Biochemist: This site on the double zinc ribbon domain-containing protein mixes lysines and arginines with a threonine-rich loop and aromatic side chains. How can a small binder satisfy the charged and polar groups while covering the greasy ones?

The target is: MFKDFVNLIYPLQCAGCSSPLVQSEKAICSGCWMELKNFDQHDQSKFLYHSSIQYHYFSYRFIKNDVIQQILHQIKYNGNKTAAFVLGVQLGNLIKKKHKADEDCTLVPVPVSVKKRRKRGYNQAEIIAEGISSVTNYTVNNQLLIRKNSLKTQTMSTVVERWENIENEYQLNSQLKQQSNIIIVDDVVTTGATLYHCIQALKGQYRNLYAAAVAAV

The starting minibinder is: GGGGEEDAAKKKEYRAQIKALKARLAYLLANPFPGNDDDEDEREDEISEVKFLIVMLKKKLAQ

This is the structural model for those sequences.
């Protein structure tokens, strides 16, 4: 009732093109859904960065200045939780189609920093994972990993030349009593840096490890 | 096999990429966005991505 009243005054808009949504559309209009370009699931080359990842599930190709970038921007900076959830549902359906039917998994969303969580009020990867969970029935564990807040400011000349090891920005916040199959969930995979750091932090916590994202480069 | 010249050309390419990434990293470190949290978040993300690429390319050179 209150939601219907607000919709009369402030009509819901598509996360991709800002056009008004019709009754049957949730957050993303049919036109923008049709413009999204599928990621080829046979392309598992992202494993070059993540030798521990057994398979990855990426819904769409990330292309700058395309509908996917606008949708992801709306999710990240304008709080469009419904868009994140419906993209998570789509990703969950992809996983159901491709993943072993008898293998249960724990969804582990990539955490945001404490500062970003306080500022935004939510973690987009958690909402995407909830969308996956709604169709797969996999449990979401959003307590297993945390992101450290410390990126040290570095001087240009000496730190760049002496920088030899990546400091891991992620660490365990809790431990599983028994290893499980884990799917790391993120919104976008570019170089794979986030996945690499999460894999290192998750050592000893998984039987099989997978990755899922709404988009990848 | 016969991969020695390809391997050397590949390593030359990796060194060129590392040089460009180090220059980009230096630029990012020198040019913060005070008072613009979204741009600063994007800058911090790019710094992390560039550092990662440098380390991965250095590992390939060491193989």
């Amino acid at each position: 009732m209150f939601k219907d009243f607000v919709n009369l005054i402030y009509p819901l808009q598509c996360a991709g093109c800002s056009s008004p949504l019709v009754q049957s559309e949730k957050a993303i209009c049919s036109g923008c859904w049709m413009e999204l370009k599928n990621f080829d699931q046979h392309d598992q080359s992202k494993f070059l960065y993540h030798s521990s990842i057994q398979y990855h599930y990426f819904s769409y190709r990330f292309i700058k200045n395309d509908v996917i970038q606008q949708i992801l921007h709306q999710i990240k900076y304008n709080g469009n939780k419904t868009a994140a959830f419906v993209l998570g549902v789509q990703l969950g359906n992809l996983i159901k189609k491709k993943h072993k039917a008898d293998e249960d998994c724990t969804l582990v969303p990539v955490p945001v920093s404490v500062k970003k969580r306080r500022k935004r009020g939510y973690n987009q990867a958690e909402i995407i994972a909830e969308g996956i969970s709604s169709v797969t029935n996999y449990t979401v564990n959003n307590q297993l990993l945390i992101r450290k807040n410390s990126l040290k400011t570095q001087t240009m000349s000496t730190v760049v030349e002496r920088w030899e090891n990546i400091e891991n920005e992620y660490q365990l916040n809790s431990q599983l009593k028994q290893q499980s199959n884990i799917i790391i969930v993120d919104d976008v995979v570019t170089t794979g840096a986030t996945l690499y750091h999460c894999i290192q932090a998750l050592k000893g916590q998984y039987r099989n490890l997978y990755a899922a994202a709404v988009a990848a480069v | 096999g016969g991969g020695g010249e390809e391997d050397a050309a590949k390593k030359k390419e990796y060194r060129a990429q590392i040089k460009a990434l180090k220059a980009r990293l230096a630029y990012l470190l020198a040019n913060p966005f005070p008072g613009n949290d979204d741009d600063e978040d994007e800058r911090e993300d790019e710094i992390s991505e560039v550092k990662f690429l440098i380390v991965m390319l250095k590992k390939k050179l060491a193989q």

Structural biologist: None of these binders has been made or assayed, so every structure and outcome is a prediction. Each variant is built on the best design so far, the baseline, and compared with it. The binder has 63 residues, so higher numbers always belong to the target, which it meets mainly through its second helix.

Biochemist: Briefly, what do K to E at position 51, L to I at 53 and M to F at 56 do to binding?

Structural biologist: They are predicted to impair it severely. In the baseline, binder K51 rests on target W163, L53 on T191 and M56 on Y196. The variant has no reliable bound arrangement, so its contacts cannot show which replacement is responsible.

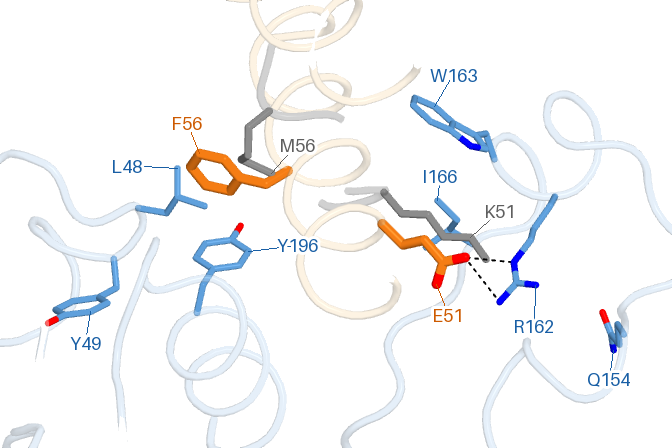
K to E at 51 and M to F at 56, with old side chains gray, new ones orange, and target residues including W163 and Y196 blue. The close-ups each come from a single predicted structure, whose polar contacts are dashed; the text follows the consensus of the predictions, so the two can differ.

Biochemist: Can I order D to V at position 38, F to L at 52 and L to Y at 57 without losing binding?

Structural biologist: Yes, binding is expected to improve, and this becomes the baseline. Binder V38 lies against target Y77, as the aspartate does. The binder shifts, and position 52 leaves I166, T191, G192, A193 and Y196 for E169, Y170 and H197, with a backbone hydrogen bond to H197. Position 57, previously without a steady partner, reaches target L48. The credit belongs to the set.

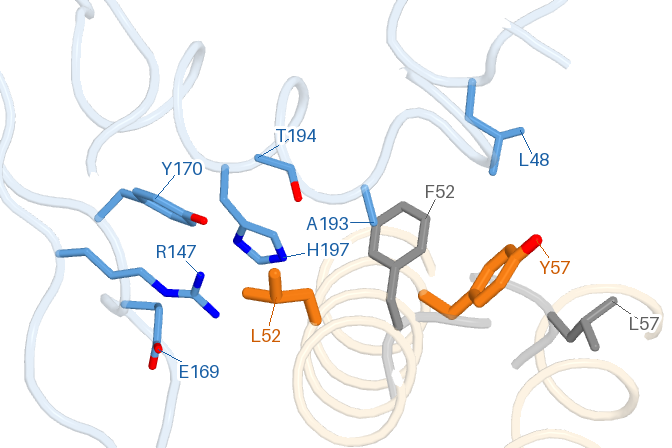
F to L at 52 and L to Y at 57, with target L48, E169, Y170 and H197.

Biochemist: Does V to N at position 38 tend to improve or spoil binding?

Structural biologist: It tends to spoil it in the predictions, so valine stays. Asparagine makes a hydrogen bond to target N78 but gives up the packing on Y77. Covering that ring seems worth more than a polar bond that must compete with water.

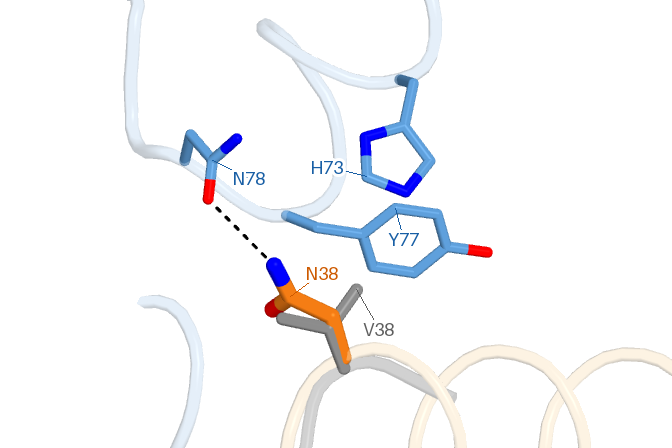
V to N at 38, with target H73, Y77 and N78.

Biochemist: Suppose L to M at position 52 were introduced. What would happen?

Structural biologist: Predicted binding would weaken, so leucine stays. Methionine keeps target Y170 and H197 and trades E169 for T194, while binder E49 loses its hydrogen bond to T194. The longer side chain may intrude on that polar contact.

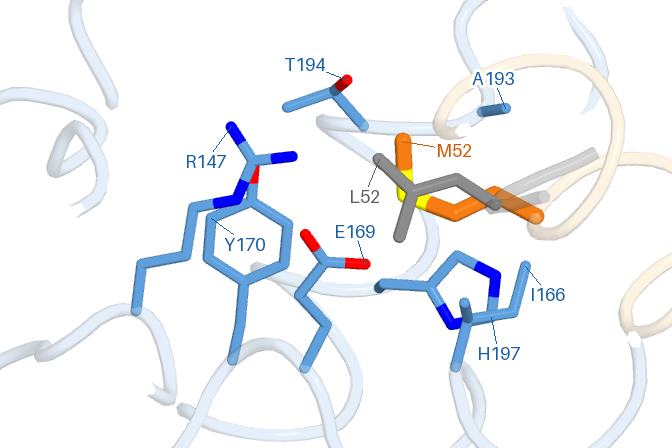
L to M at 52, with target E169, Y170, T194 and H197.

Biochemist: Is S to H at position 48 likely to make the binder stickier?

Structural biologist: Yes, it is predicted to be stickier, and histidine joins the baseline. Serine offers a hydrogen bond to target R147. Histidine keeps it, bonds to E169 too, and lies against R147, E169 and Y170. Its ring apparently supplies surface that serine lacks while remaining polar enough for charged neighbors. Nearby, binder L52 exchanges E169 for I166 and T194.

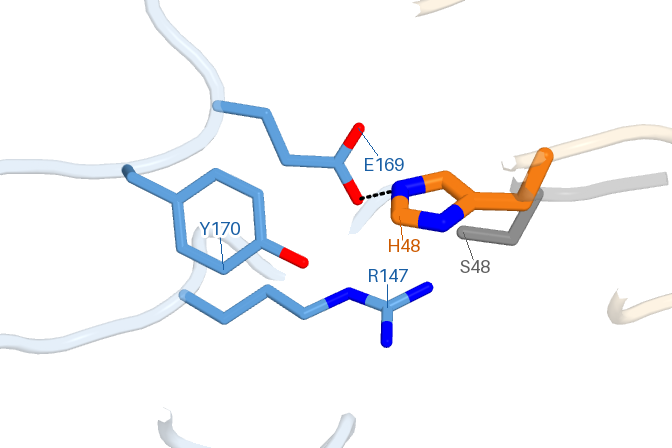
S to H at 48, with target R147, E169 and Y170.

Biochemist: Do G to D at position 35, L to F at 52 and V to K at 55 weaken or strengthen the grip?

Structural biologist: They greatly weaken the modelled grip and are dropped. Binder V55 nestles among target W163, I166, E167 and H197, whereas lysine only grazes Y196. Phenylalanine at 52 moves toward A193 and Y196, and binder H48 loses its packing. Loop position 35 has no lasting contact either way, so the helix replacements are the likelier causes.

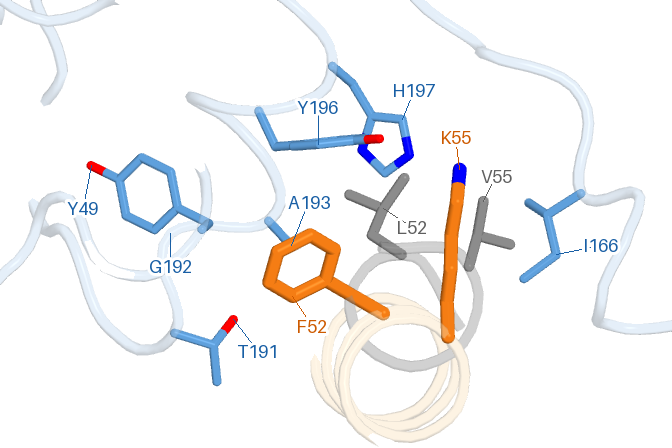
L to F at 52 and V to K at 55, with target I166, A193, Y196 and H197.

Biochemist: In short, how do D to N at position 37, E to D at 42 and E to I at 49 affect binding?

Structural biologist: They badly impair predicted binding, and the baseline stands. Binder D37 and E42 only brush the target, but E49 hydrogen-bonds to T190, T191 and T194, which an isoleucine side chain cannot do. That is my suspect, though it is not isolated and the variant yields no trustworthy complex to inspect.

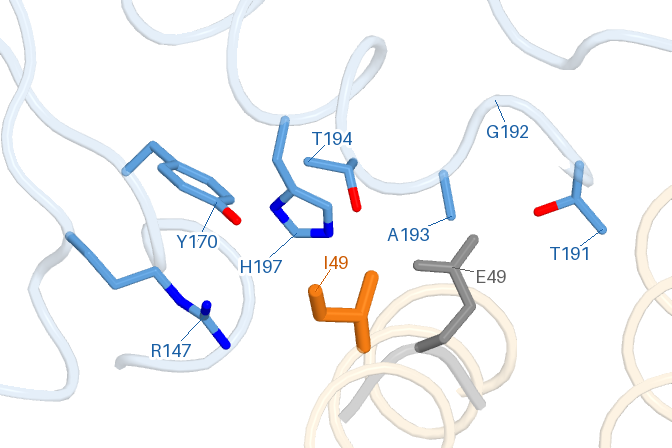
E to I at 49, with target T191, G192, A193 and T194.

Biochemist: Could I order L to F at position 52 alone without worrying about binding?

Structural biologist: No, binding is expected to drop sharply, so leucine remains. It sits among target I166, Y170, T194 and H197. Phenylalanine instead lies on T191, G192, A193 and Y196, without the backbone bond to H197. The binder shifts, and its H48 stops packing against R147 and E169. The ring seems too bulky for leucine's niche.

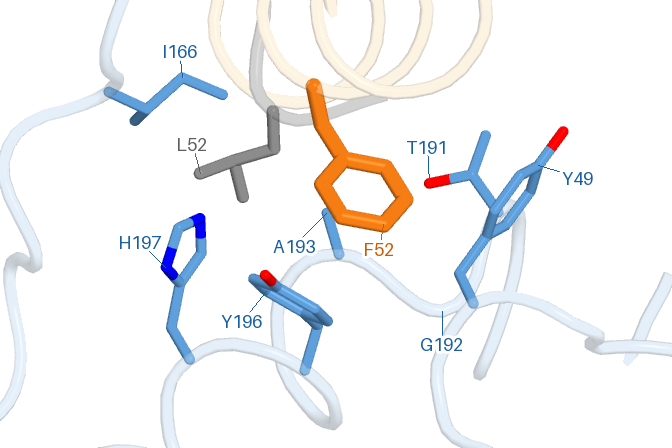
L to F at 52, with target I166, T191, A193, Y196 and H197.

Biochemist: Would D to P at position 41, E to S at 42 and Y to W at 57 tend to help or spoil binding?

Structural biologist: They tend to spoil computed binding and are not kept. Binder D41 forms salt bridges with target K116 and R120 and a hydrogen bond to Y77. Proline retains only packing on Y77 and may strain the helix. Serine loses the glutamate's light touch on H73 and Y77, while tryptophan still meets target L48. Position 41 plausibly matters most.

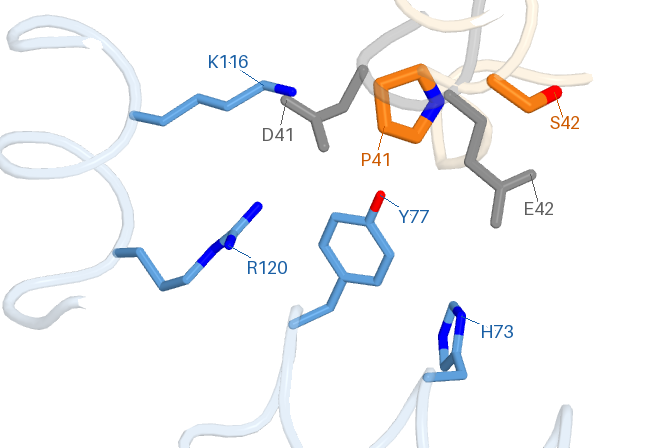
D to P at 41 and E to S at 42, with target H73, Y77, K116 and R120.

Biochemist: What would happen with V to L at position 38?

Structural biologist: Binding would be expected to weaken, so valine stays. Leucine reaches target H73 as well as Y77, but binder D41 loses its hydrogen bond to Y77 and gains contacts with K116. The larger side chain may disturb its neighbor, although these mixed changes do not clearly explain the result.

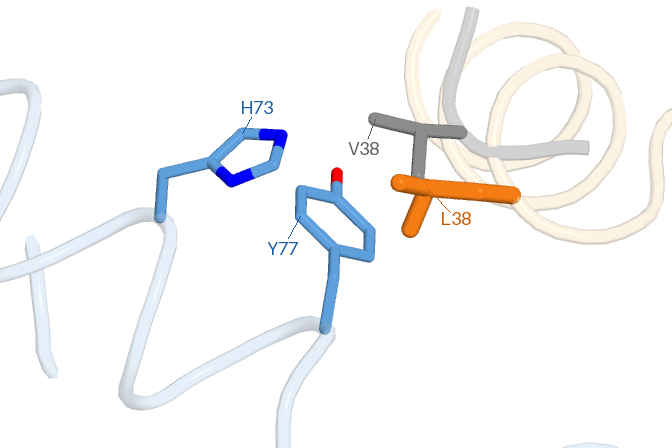
V to L at 38, with target H73 and Y77.

Biochemist: Are D to N at position 41, E to A at 42 and L to P at 52 likely to make it stickier?

Structural biologist: No, it is predicted to be far less sticky, and none is kept. No dependable placement emerges, so I can only reason from chemistry. Asparagine removes the charge facing target K116 and R120, and proline puts a helix breaker where leucine meets I166 and H197. Alanine replaces only a marginal contact.

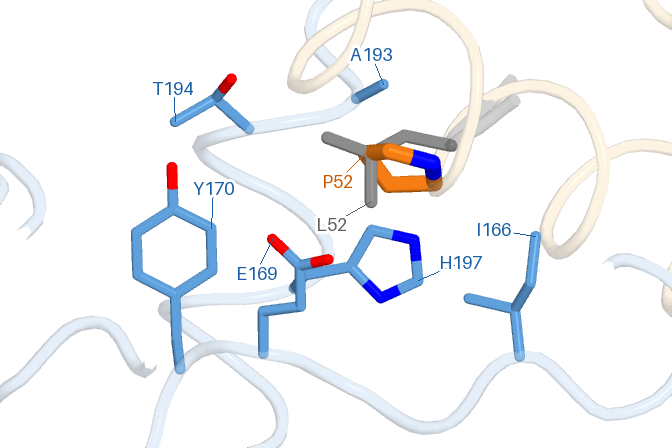
L to P at 52, with target I166, Y170, T194 and H197.

Biochemist: Is the grip weakened or strengthened by E to D at position 6, E to D at 49 and L to F at 52?

Structural biologist: The predicted grip is much weaker, and the baseline holds. Binder position 6 has no steady partner in either form. The shorter acid at 49 still bonds to target T190 and T191 but misses T194, and phenylalanine again ends up on A193 and Y196. Since phenylalanine alone is so costly, the aspartates cannot be judged.

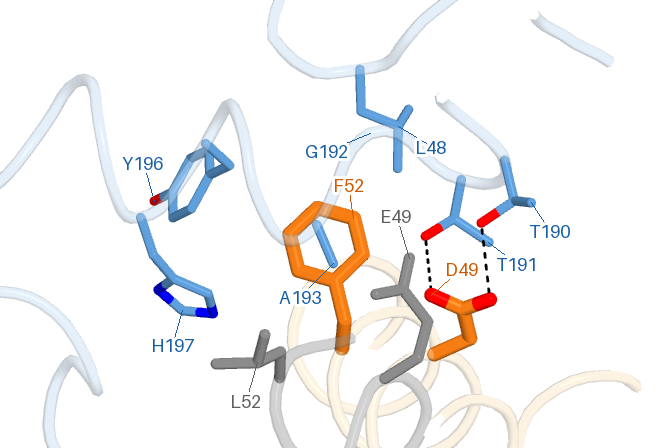
L to F at 52 and E to D at 49, with target T190, T191, A193 and Y196.

Biochemist: Briefly, L to A at position 53 and binding?

Structural biologist: It improves predicted binding, and alanine enters the baseline. Leucine touches target T191 and A193, while alanine keeps just T191. Binder M56 now reaches A193, though binder K59 leaves Y196. A small side chain may let the helix settle more comfortably against this loop.

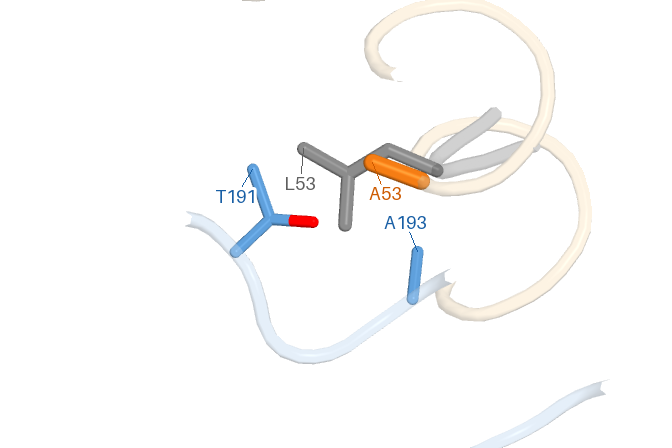
L to A at 53, with target T191 and A193.

Biochemist: Can I order D to V at position 45 without sacrificing binding?

Structural biologist: No, computed binding falls steeply, so aspartate stays. It forms salt bridges with target K116 and R120, whereas valine merely skims K76. No other contacts change, which points to the lost charge pairing.

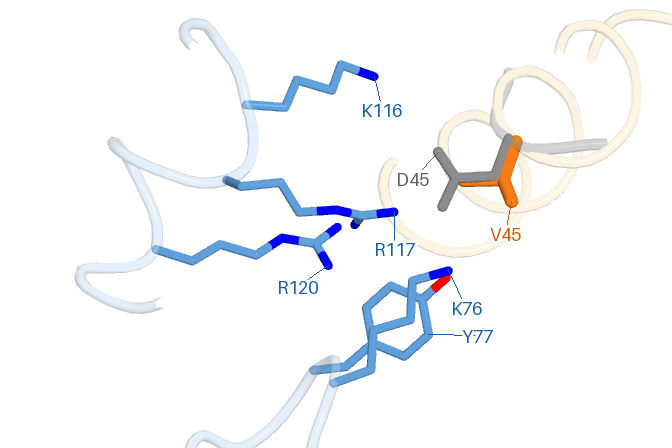
D to V at 45, with target K76, K116 and R120.

Biochemist: Does H to P at position 48 tend to improve binding or spoil it?

Structural biologist: It is predicted to spoil it severely, so histidine stays. The hydrogen bonds to target R147 and E169 disappear, leaving glancing contact with R147, L151 and T153. The binder shifts, and its V38 and D41 lose interactions with Y77. Proline probably distorts the helix besides removing a useful ring.

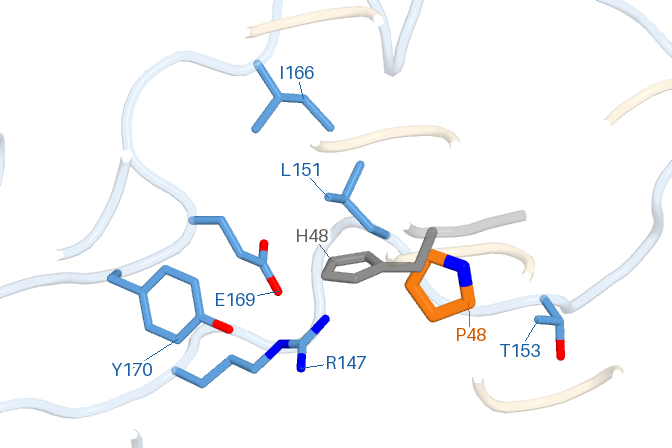
H to P at 48, with target R147, L151, T153, E169 and Y170.

Biochemist: Suppose A to K at position 20, A to K at 23 and K to L at 60 were introduced. What then?

Structural biologist: Probably little change in predicted binding, and the baseline is retained. Binder positions 20 and 23, on the first helix, have no steady target contact before or after. Position 60 swaps target L48 for target Y49, apparently an even trade.

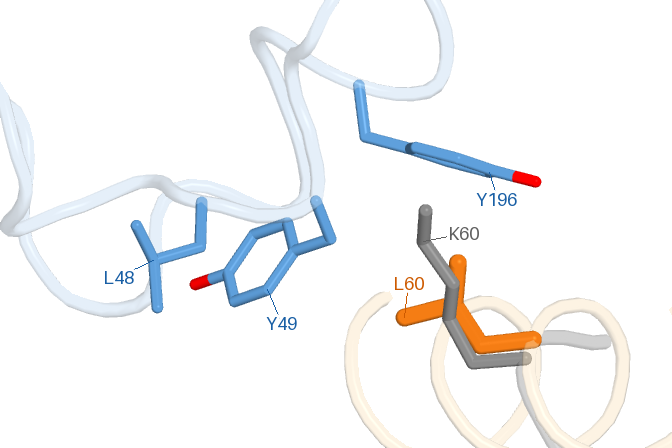
K to L at 60, with target L48, Y49 and Y196.

Biochemist: Which design comes out best overall?

Structural biologist: The one carrying V38, H48, L52, A53 and Y57. It is predicted to bind far better than the start, with a confidently modelled interface.

Its sequence is: GGGGEEDAAKKKEYRAQIKALKARLAYLLANPFPGNDVDEDEREDEIHEVKLAIVMYKKKLAQ

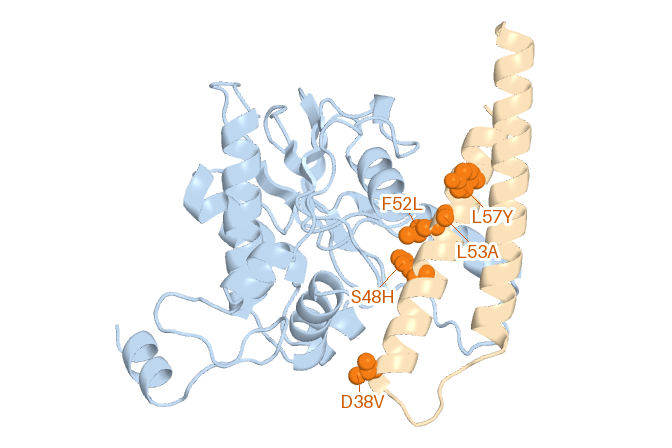
The whole final complex, with the target pale blue, the binder pale orange and side chains that differ from the start as orange spheres.

Biochemist: So what does this target want from a binder?

Structural biologist: The predictions favor an unbroken helix whose chemistry changes along its length. At one end, binder V38 covers target Y77, while acids at 41 and 45 pair with K116 and R120, the evidence being clearest for 45. In the middle, a polar ring at 48 meets R147, E169 and Y170, and glutamate at 49 bonds to the threonines, although it is never varied alone. Beyond that, fit seems to count more than bulk: leucine at 52 against I166 and H197, alanine at 53 beside T191, and nonpolar side chains at 55 and 56 on W163 and Y196.

The predictions disfavor phenylalanine or methionine at 52, asparagine or leucine at 38, loss of the central acids, and proline within the binding helix.